Engineer: The target is FabA/Z, a beta-hydroxyacyl-acyl carrier protein dehydratase from Brachyspira: MENKYKLNIPHKGKMLLIEGISDINFDNKEILSFANINKDNIFYDISEPEGIESYIFTEYAAQTAAAYNGALSNNEDNKRIGFILNIKKVNCYINKIKSDNRVYIFVKETFNDKKIAYYDGEAIFYNDDINTLDEYKKIVNDDNKIMDCSIMVMESSADVFN

The starting design is an 82-residue minibinder: DAVKIVIKVLENAIKIAEKSKKDNKVNIKALKKQLEAVKENGDEPLFLSFFYFDKDGKLRRTQIAYSSDGKVAIGTFPFELN

The two are predicted to dock like this:
């Protein structure tokens, strides 16, 4: 998998869950990210049943939304820190995702007034390369879908957190 | 200071998760790992997110952001699982 996009988000260490950006379309306000699931993941449960609970992928979607904004900030000198106010309409289609699976995370920005932003998020597992958003849309189906959700984000200023 | 606040938030989340009607074993393990990481590396700016079922069995997500200059932002919201 080629990494032709810079991942510019504030997460570090064990809380950096996504590994990179596969594709971005600024005209459609869409982004595709990926992660390879392994047992070192901070949310990984080795007990029966093994894996990562599917609702955890809402955090992957949150980081992917942050990555979309990070890519915009590199085009302009506007650095913003988003604070997630809620995650709603979380549908989980698969209970857990085991190690040695690749997950792709799709996010679309549906509203942004520079104070509040809304994103639709979706995650699938697929153990081959997906390099473009168009490929992703052909590959997603009822058998590989992990989770979808809606995310509301408040743009942070240092003065307004709490 | 900010690190002490974050530690207290994580410790409280663990206590709430332990009293939950729902199984929180995985979430408690992740919370404990995050608590250890904060104790070891607490002077760096951090974005932390963690999940737990509260005492009523509702899934919550808490987000913490803090910086080395001591500013902390905290929010906890329930999930709408379908």
């Amino acid at each position: 998998m080629e990494n032709k996009y810079k991942l510019n988000i504030p997460h570090k260490g064990k809380m950096l869950l996504i590994e990179g950006i596969s594709d971005i379309n600024f005209d459609n306000k869409e982004i595709l990210s990926f992660a390879n699931i392994n047992k070192d993941n901070i949310f990984y449960d080795i007990s029966e049943p093994e894996g990562i609970e599917s609702y955890i992928f809402t955090e992957y979607a949150a980081q992917t939304a942050a990555a979309y904004n990070g890519a915009l900030s590199n085009n302009e000198d506007n650095k913003r820190i988003g604070f997630i106010l809620n995650i709603k309409k979380v549908n989980c289609y698969i209970n857990k995702i085991k190690s040695d699976n690749r997950v792709y995370i799709f996010v679309k920005e549906t509203f942004n007034d520079k104070k509040i932003a809304y994103y639709d998020g979706e995650a699938i597992f697929y153990n081959d390369d997906i390099n473009t958003l168009d490929e992703y849309k052909k590959i997603v189906n009822d058998d590989n879908k992990i989770m979808d959700c809606s995310i509301m984000v408040m743009e942070s200023s240092a003065d307004v957190f709490n | 200071d900010a690190v002490k606040i974050v530690i207290k938030v994580l410790e409280n989340a663990i206590k709430i998760a332990e009293k939950s009607k729902k199984d929180n074993k995985v979430n408690i393990k992740a919370l404990k790992k995050q608590l250890e990481a904060v104790k070891e590396n607490g002077d760096e700016p951090l974005f932390l997110s963690f999940f737990y079922f509260d005492k009523d069995g509702k899934l919550r997500r808490t987000q913490i952001a803090y910086s080395s200059d001591g500013k902390v932002a905290i929010g906890t919201f329930p999930f709408e699982l379908n």

How does it sit?

Analyst: None of these binders has been made or tested; structures and outcomes alike are computed. The binder's second helix lies against target I42, F43, D45 and Y55. Its first two strands cover the target helix bearing Y55 and E59, and its third strand and tail follow the target from F83 to N91.

Engineer: Binder F51, in strand 1, rests against target Y55, I56 and E59. Q63, in strand 2, touches target F83 and hydrogen-bonds to the I84 backbone. Say we introduce F51G/Q63Y. Gain, loss, or no real change in binding?

Analyst: A large predicted loss, so the start remains our baseline. The mutant has no reliably placed complex. Glycine probably leaves a hole where the ring met the target helix, though the bulkier tyrosine could contribute.

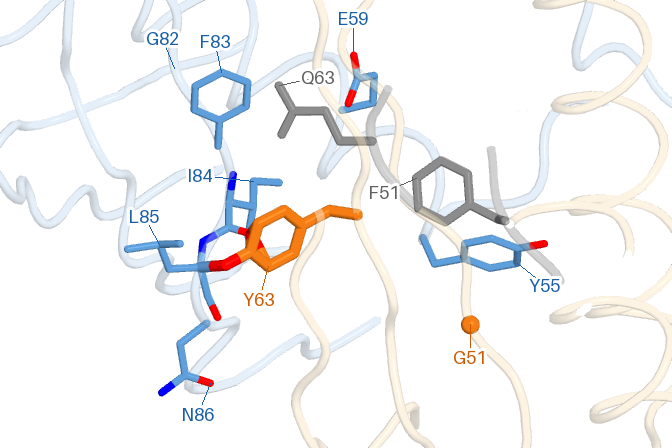
Binder F51G/Q63Y, with old side chains gray and new ones orange, near target Y55, E59, F83 and I84 in blue. Throughout, dashed lines are the polar contacts of just the one model drawn; the discussion ignores those that don't recur across predictions.

Engineer: Binder F77, in strand 3, lies against target F83 and L85, near Q63's contacts. Is Q63S/F77S expected to increase affinity?

Analyst: No change is expected, and the baseline stays. S63 only grazes target F83, while S77 hydrogen-bonds to the backbone of target I84 and L85. Those bonds may offset the lost packing.

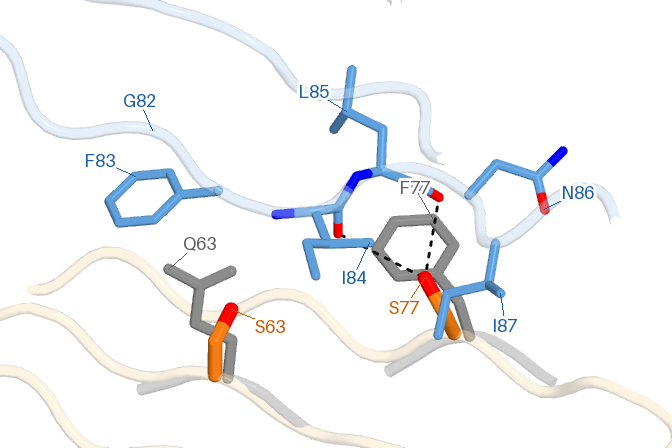
Binder Q63S/F77S beside target G82 through I87.

Engineer: Binder E80, in the tail, touches target K88 and shares a backbone hydrogen bond with V90. Would changing it along with the ring at 51, as F51N/E80R, make the binder better?

Analyst: Probably not; it looks far worse, and no dependable binding arrangement emerges. A small polar asparagine is likely a poor substitute for phenylalanine, although arginine near target K88 might also be unfavorable.

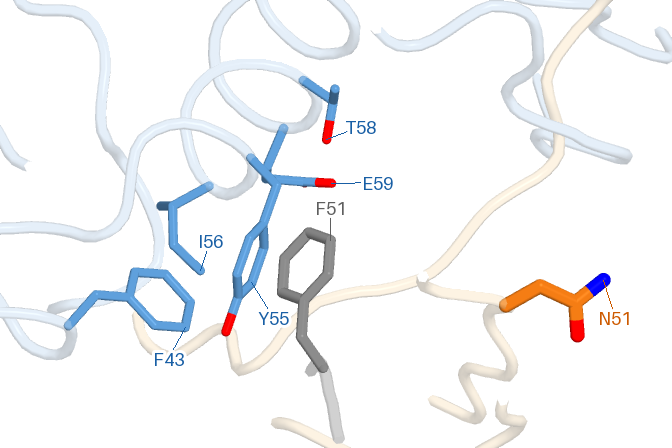
Binder F51N, overlaid on the baseline's pose, with target F43, Y55, I56, T58 and E59.

Engineer: In strand 1, binder F47 contacts target P10, H11 and I81. In strand 2, R61 forms a salt bridge with target E59 and touches I84 and I87. Say we make F47V/R61W. Gain, loss, or no real change?

Analyst: A large predicted gain, and this becomes the baseline. V47 keeps the old contacts and adds target F161. W61 lies against target T58, E59, A62, I84 and I87, and hydrogen-bonds to E59. Valine may fit its site better, and tryptophan may bury more surface, but their contributions can't be separated.

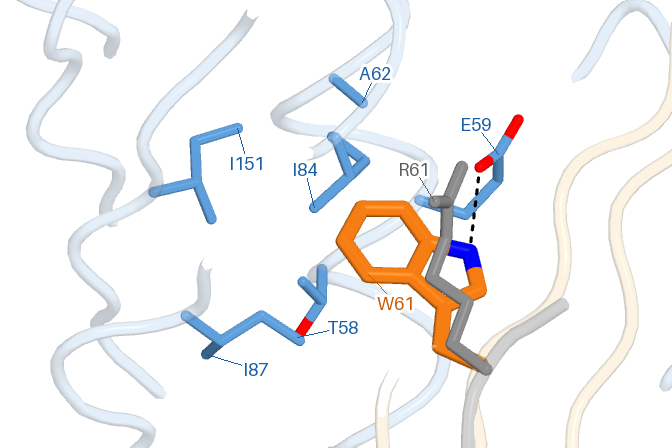
Binder R61W among target T58, E59, A62, I84, I87 and I151.

Engineer: Binder F53 only brushes target Y55, which its strand neighbor F51 also contacts. Is F51V/F53S expected to raise affinity?

Analyst: No; a large decrease is expected. V51 retains only target Y55, and S53 has no lasting contact. The binder shifts, and W61 loses its hydrogen bond to target E59. Valine is hydrophobic but probably too small here. Every mutant lacking F51 has fared badly, though each carries another mutation.

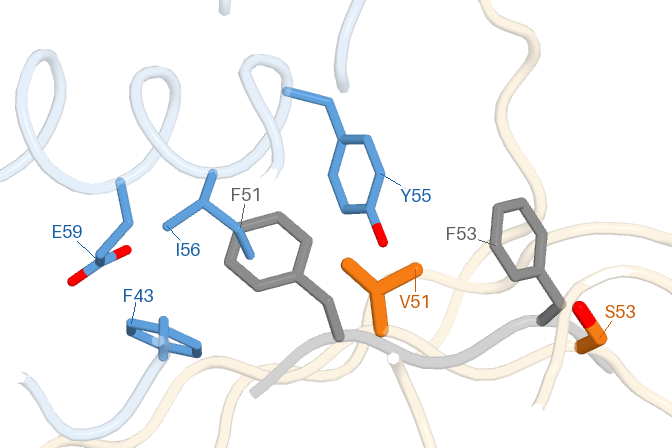
Binder F51V/F53S with target F43, Y55, I56 and E59.

Engineer: Binder A37, in helix 2, has no consistent contact with the target. Would A37I make the binder better?

Analyst: Probably, yes, and it joins the baseline. I37 reaches target K14, and binder Q34 now meets target M15. The larger side chain plausibly fills a gap beside the hydrocarbon part of the lysine.

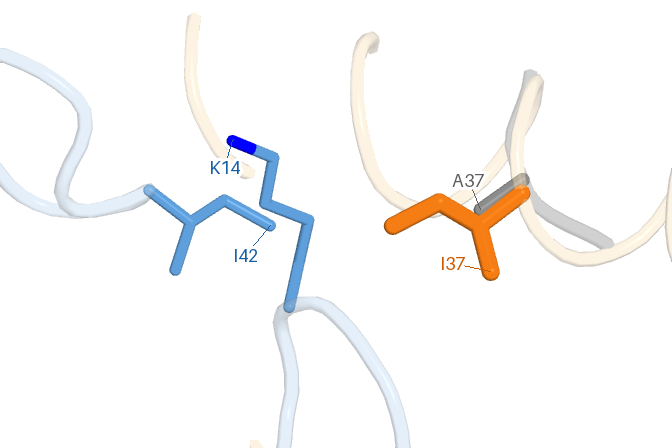
Binder A37I with target K14 and I42.

Engineer: Binder V47 sits among target P10, H11, I81 and F161, while Q63 touches target F83. Suppose we make V47A/Q63S. Gain, loss, or neither?

Analyst: A large predicted loss. A47 keeps target P10 and H11 but loses I81 and F161, and S63 touches target I84. Binder P45 and S67 also lose contact with target F161 and V160, respectively. Since Q63S is tolerated in an earlier pairing, the undersized alanine is the likelier cause.

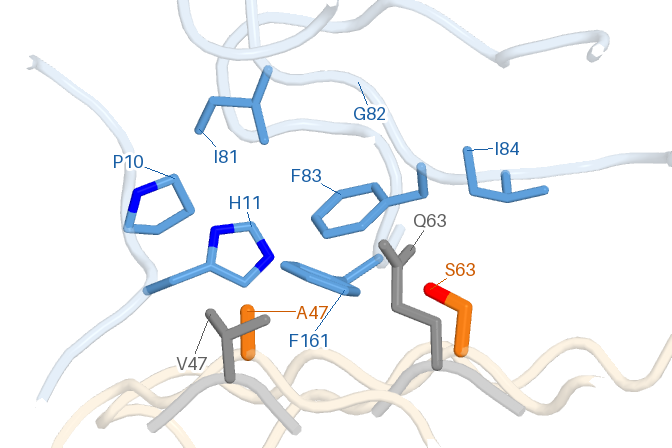
Binder V47A/Q63S with target P10, H11, I81, F83, I84 and F161.

Engineer: Binder W61 spans target T58, E59, A62, I84, I87 and I151. F79, in the tail, touches target I87 and V90. Is W61R/F79I expected to increase affinity?

Analyst: Yes, an increase is expected, and both carry forward. R61 trades the broad packing for a salt bridge with target E59. I79 keeps the same partners, and binder L81 gains contact with target V90. Isoleucine may let the tail settle better, though that isn't isolated. Tryptophan at 61 appears dispensable.

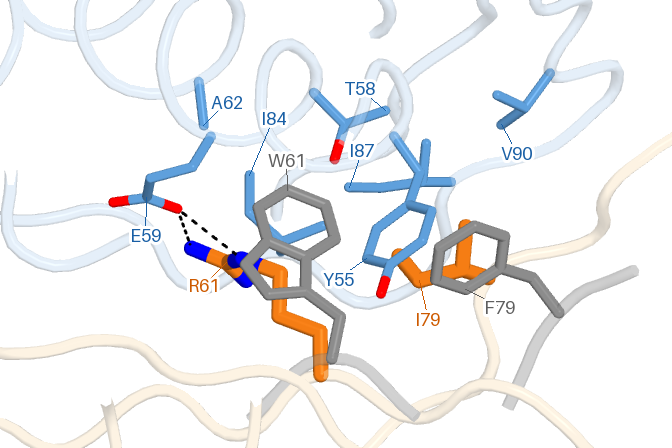
Binder W61R/F79I with target T58, E59, A62, I84, I87 and V90.

Engineer: Binder E44, in a loop, grazes target K12. E80 now pairs with the backbone of target I87 and V90 and touches K88. Would E44D/E80N improve things?

Analyst: Probably not; it looks unchanged, so the baseline stands. D44 still skims target K12, and N80 only brushes target V90. The contacts don't explain why losing the backbone pairing costs so little.

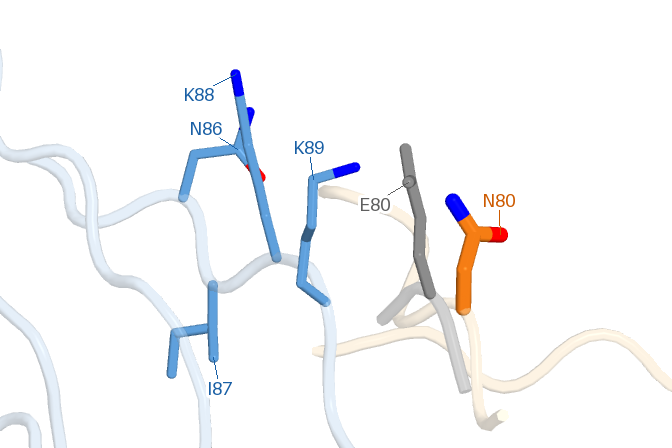
Binder E80N beside target N86, I87, K88 and K89.

Engineer: Binder Y66, in strand 2, has a glancing contact with target V160. Say we change it and that same E80, as Y66F/E80W. Gain, loss, or no real change?

Analyst: A large loss is predicted. The binder shifts, and F66 has no stable contact. W80 keeps the backbone bonds but leaves target K88. A bulky ring may suit that lysine-rich stretch poorly, but the missing hydroxyl at 66 could also matter.

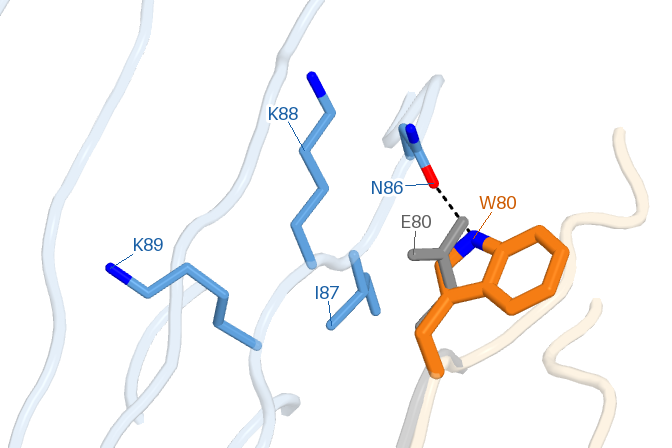
Binder E80W beside target N86, I87, K88 and K89.

Engineer: Binder S49, in strand 1, hydrogen-bonds to target E59, and I79 contacts target I87 and V90. Is S49M/I79V expected to strengthen binding?

Analyst: No; a decrease is expected. M49 touches target H11, M15 and E59 but gives up the hydrogen bond, and V79 no longer reaches target V90. Depriving the glutamate of a polar partner could hurt, as could thinning the tail's packing.

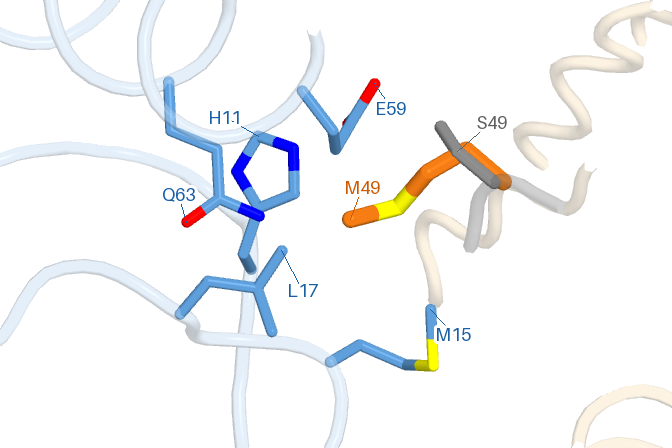
Binder S49M among the target's H11, M15, L17, E59 and Q63.

Engineer: Binder V26, in helix 2, rests against target D45, and R61 has its salt bridge to target E59. Would V26S/R61A make a better binder?

Analyst: Probably, yes, and it becomes the baseline. S26 hydrogen-bonds to target D45 and K96, and binder K29 gains a salt bridge to D45. A61 makes no persistent contact. Serine likely suits this charged patch better than valine, and the bridge from 61 seems unnecessary, though neither mutation appears alone.

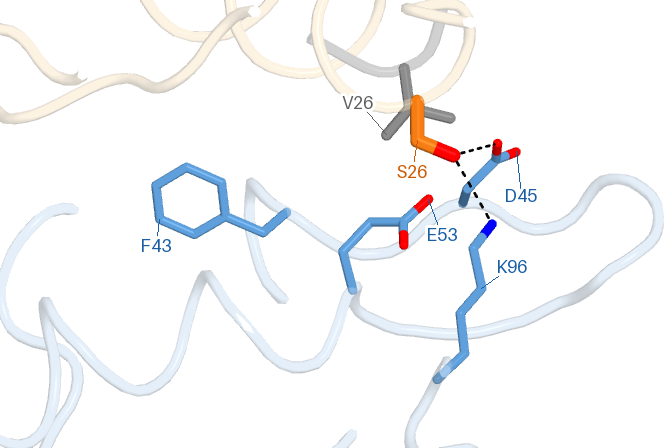
Binder V26S with target F43, D45, E53 and K96.

Engineer: Binder S67, in strand 2, hydrogen-bonds to the target V160 backbone and touches F161. Say we put in S67M. Gain, loss, or neither?

Analyst: No real change is predicted, so serine stays. M67 has no regular partner, and binder V47 and A65 lose target F161 and V160, respectively. This end of the target may contribute little.

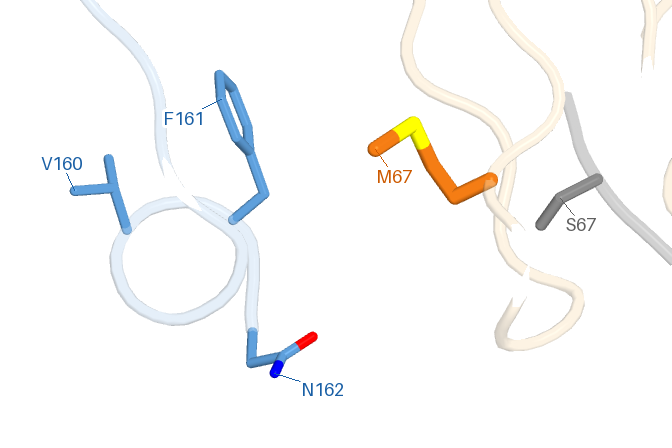
Binder S67M near target V160, F161 and N162.

Engineer: Binder I37 contacts target K14 and I42, and E80 still has its backbone pairing and target K88. Is I37V/E80Q expected to increase affinity?

Analyst: No; it is expected to stay about level, and neither is kept. V37 only skims its partners, while Q80 preserves the glutamate's contacts. That suggests position 80 needs no negative charge.

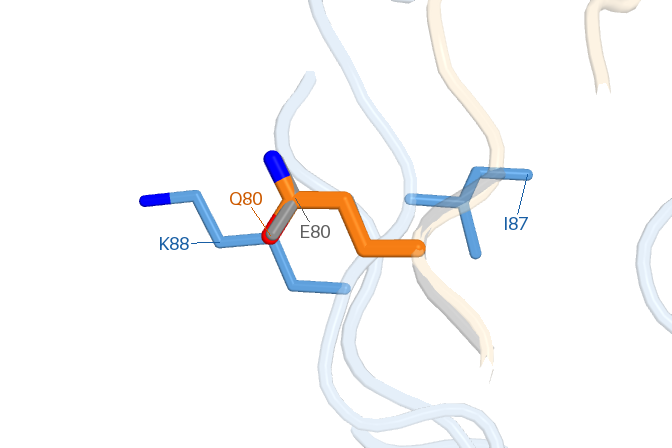
Binder E80Q with target I87 and K88.

Engineer: Binder L46, in strand 1, lightly contacts target M15 and F161. A65, in strand 2, meets target V160. Would L46F/A65F make the binder better?

Analyst: Probably not; it looks unchanged, and the baseline holds. F65 reaches target I81, F83 and F161, but F46 finds no steady partner. Binder Q34 loses target M15, and S67 loses target F161, so gains and losses may cancel.

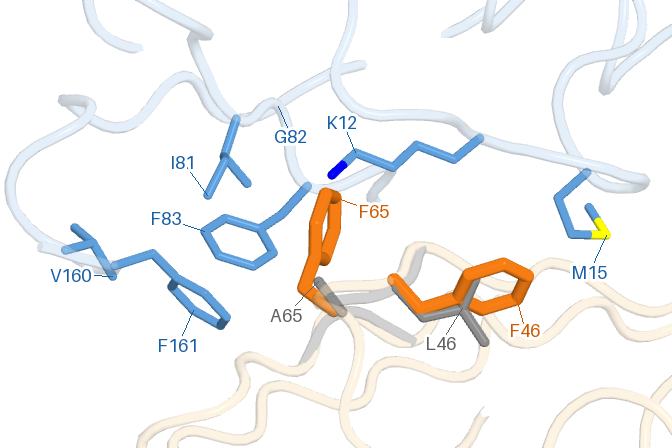
Binder L46F/A65F with target M15, I81, F83, V160 and F161.

Engineer: Binder K29, in helix 2, has a salt bridge to target D45 and a hydrogen bond to S47. Say we make K29M. Gain, loss, or no real change?

Analyst: No real change is predicted, so lysine stays. M29 lies against target F43, Y44 and D45. Binder K25 takes over the bonds to target D45 and S47, which probably compensates.

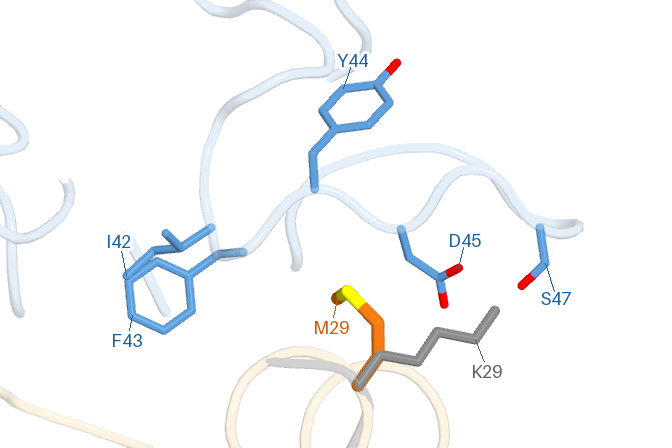
Binder K29M with target I42, F43, Y44, D45 and S47.

Engineer: Which design comes out best overall?

Analyst: The one carrying V26S/A37I/F47V/R61A/F79I, predicted to be far better than the start, with a confidently modelled interface: DAVKIVIKVLENAIKIAEKSKKDNKSNIKALKKQLEIVKENGDEPLVLSFFYFDKDGKLRATQIAYSSDGKVAIGTFPIELN

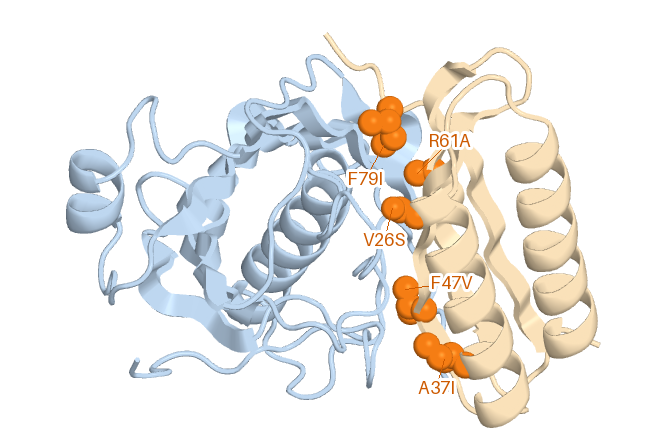
The whole final complex, with the target pale blue, the binder pale orange and side chains that differ from the start as orange spheres.

Engineer: What does this target want from a binder?

Analyst: In strand 1, the predictions favor phenylalanine at 51 against target F43, Y55, I56 and E59, serine at 49 bonding to target E59, and valine at 47 between target P10, H11 and I81. In helix 2, they favor a small polar residue at 26 for target D45 and K96, and a branched hydrophobic one at 37 beside target K14 and I42. In the tail, they favor isoleucine at 79 against target I87, with the backbone running alongside the target's. Only the gain at 37 is isolated; the rest is inferred from paired mutations.

Binder position 61 seems to need neither bulk nor charge, and 29 and 67 tolerate methionine. The predictions argue against shrinking 51 or cutting 47 to alanine and, less clearly, against methionine at 49 or tryptophan at 80.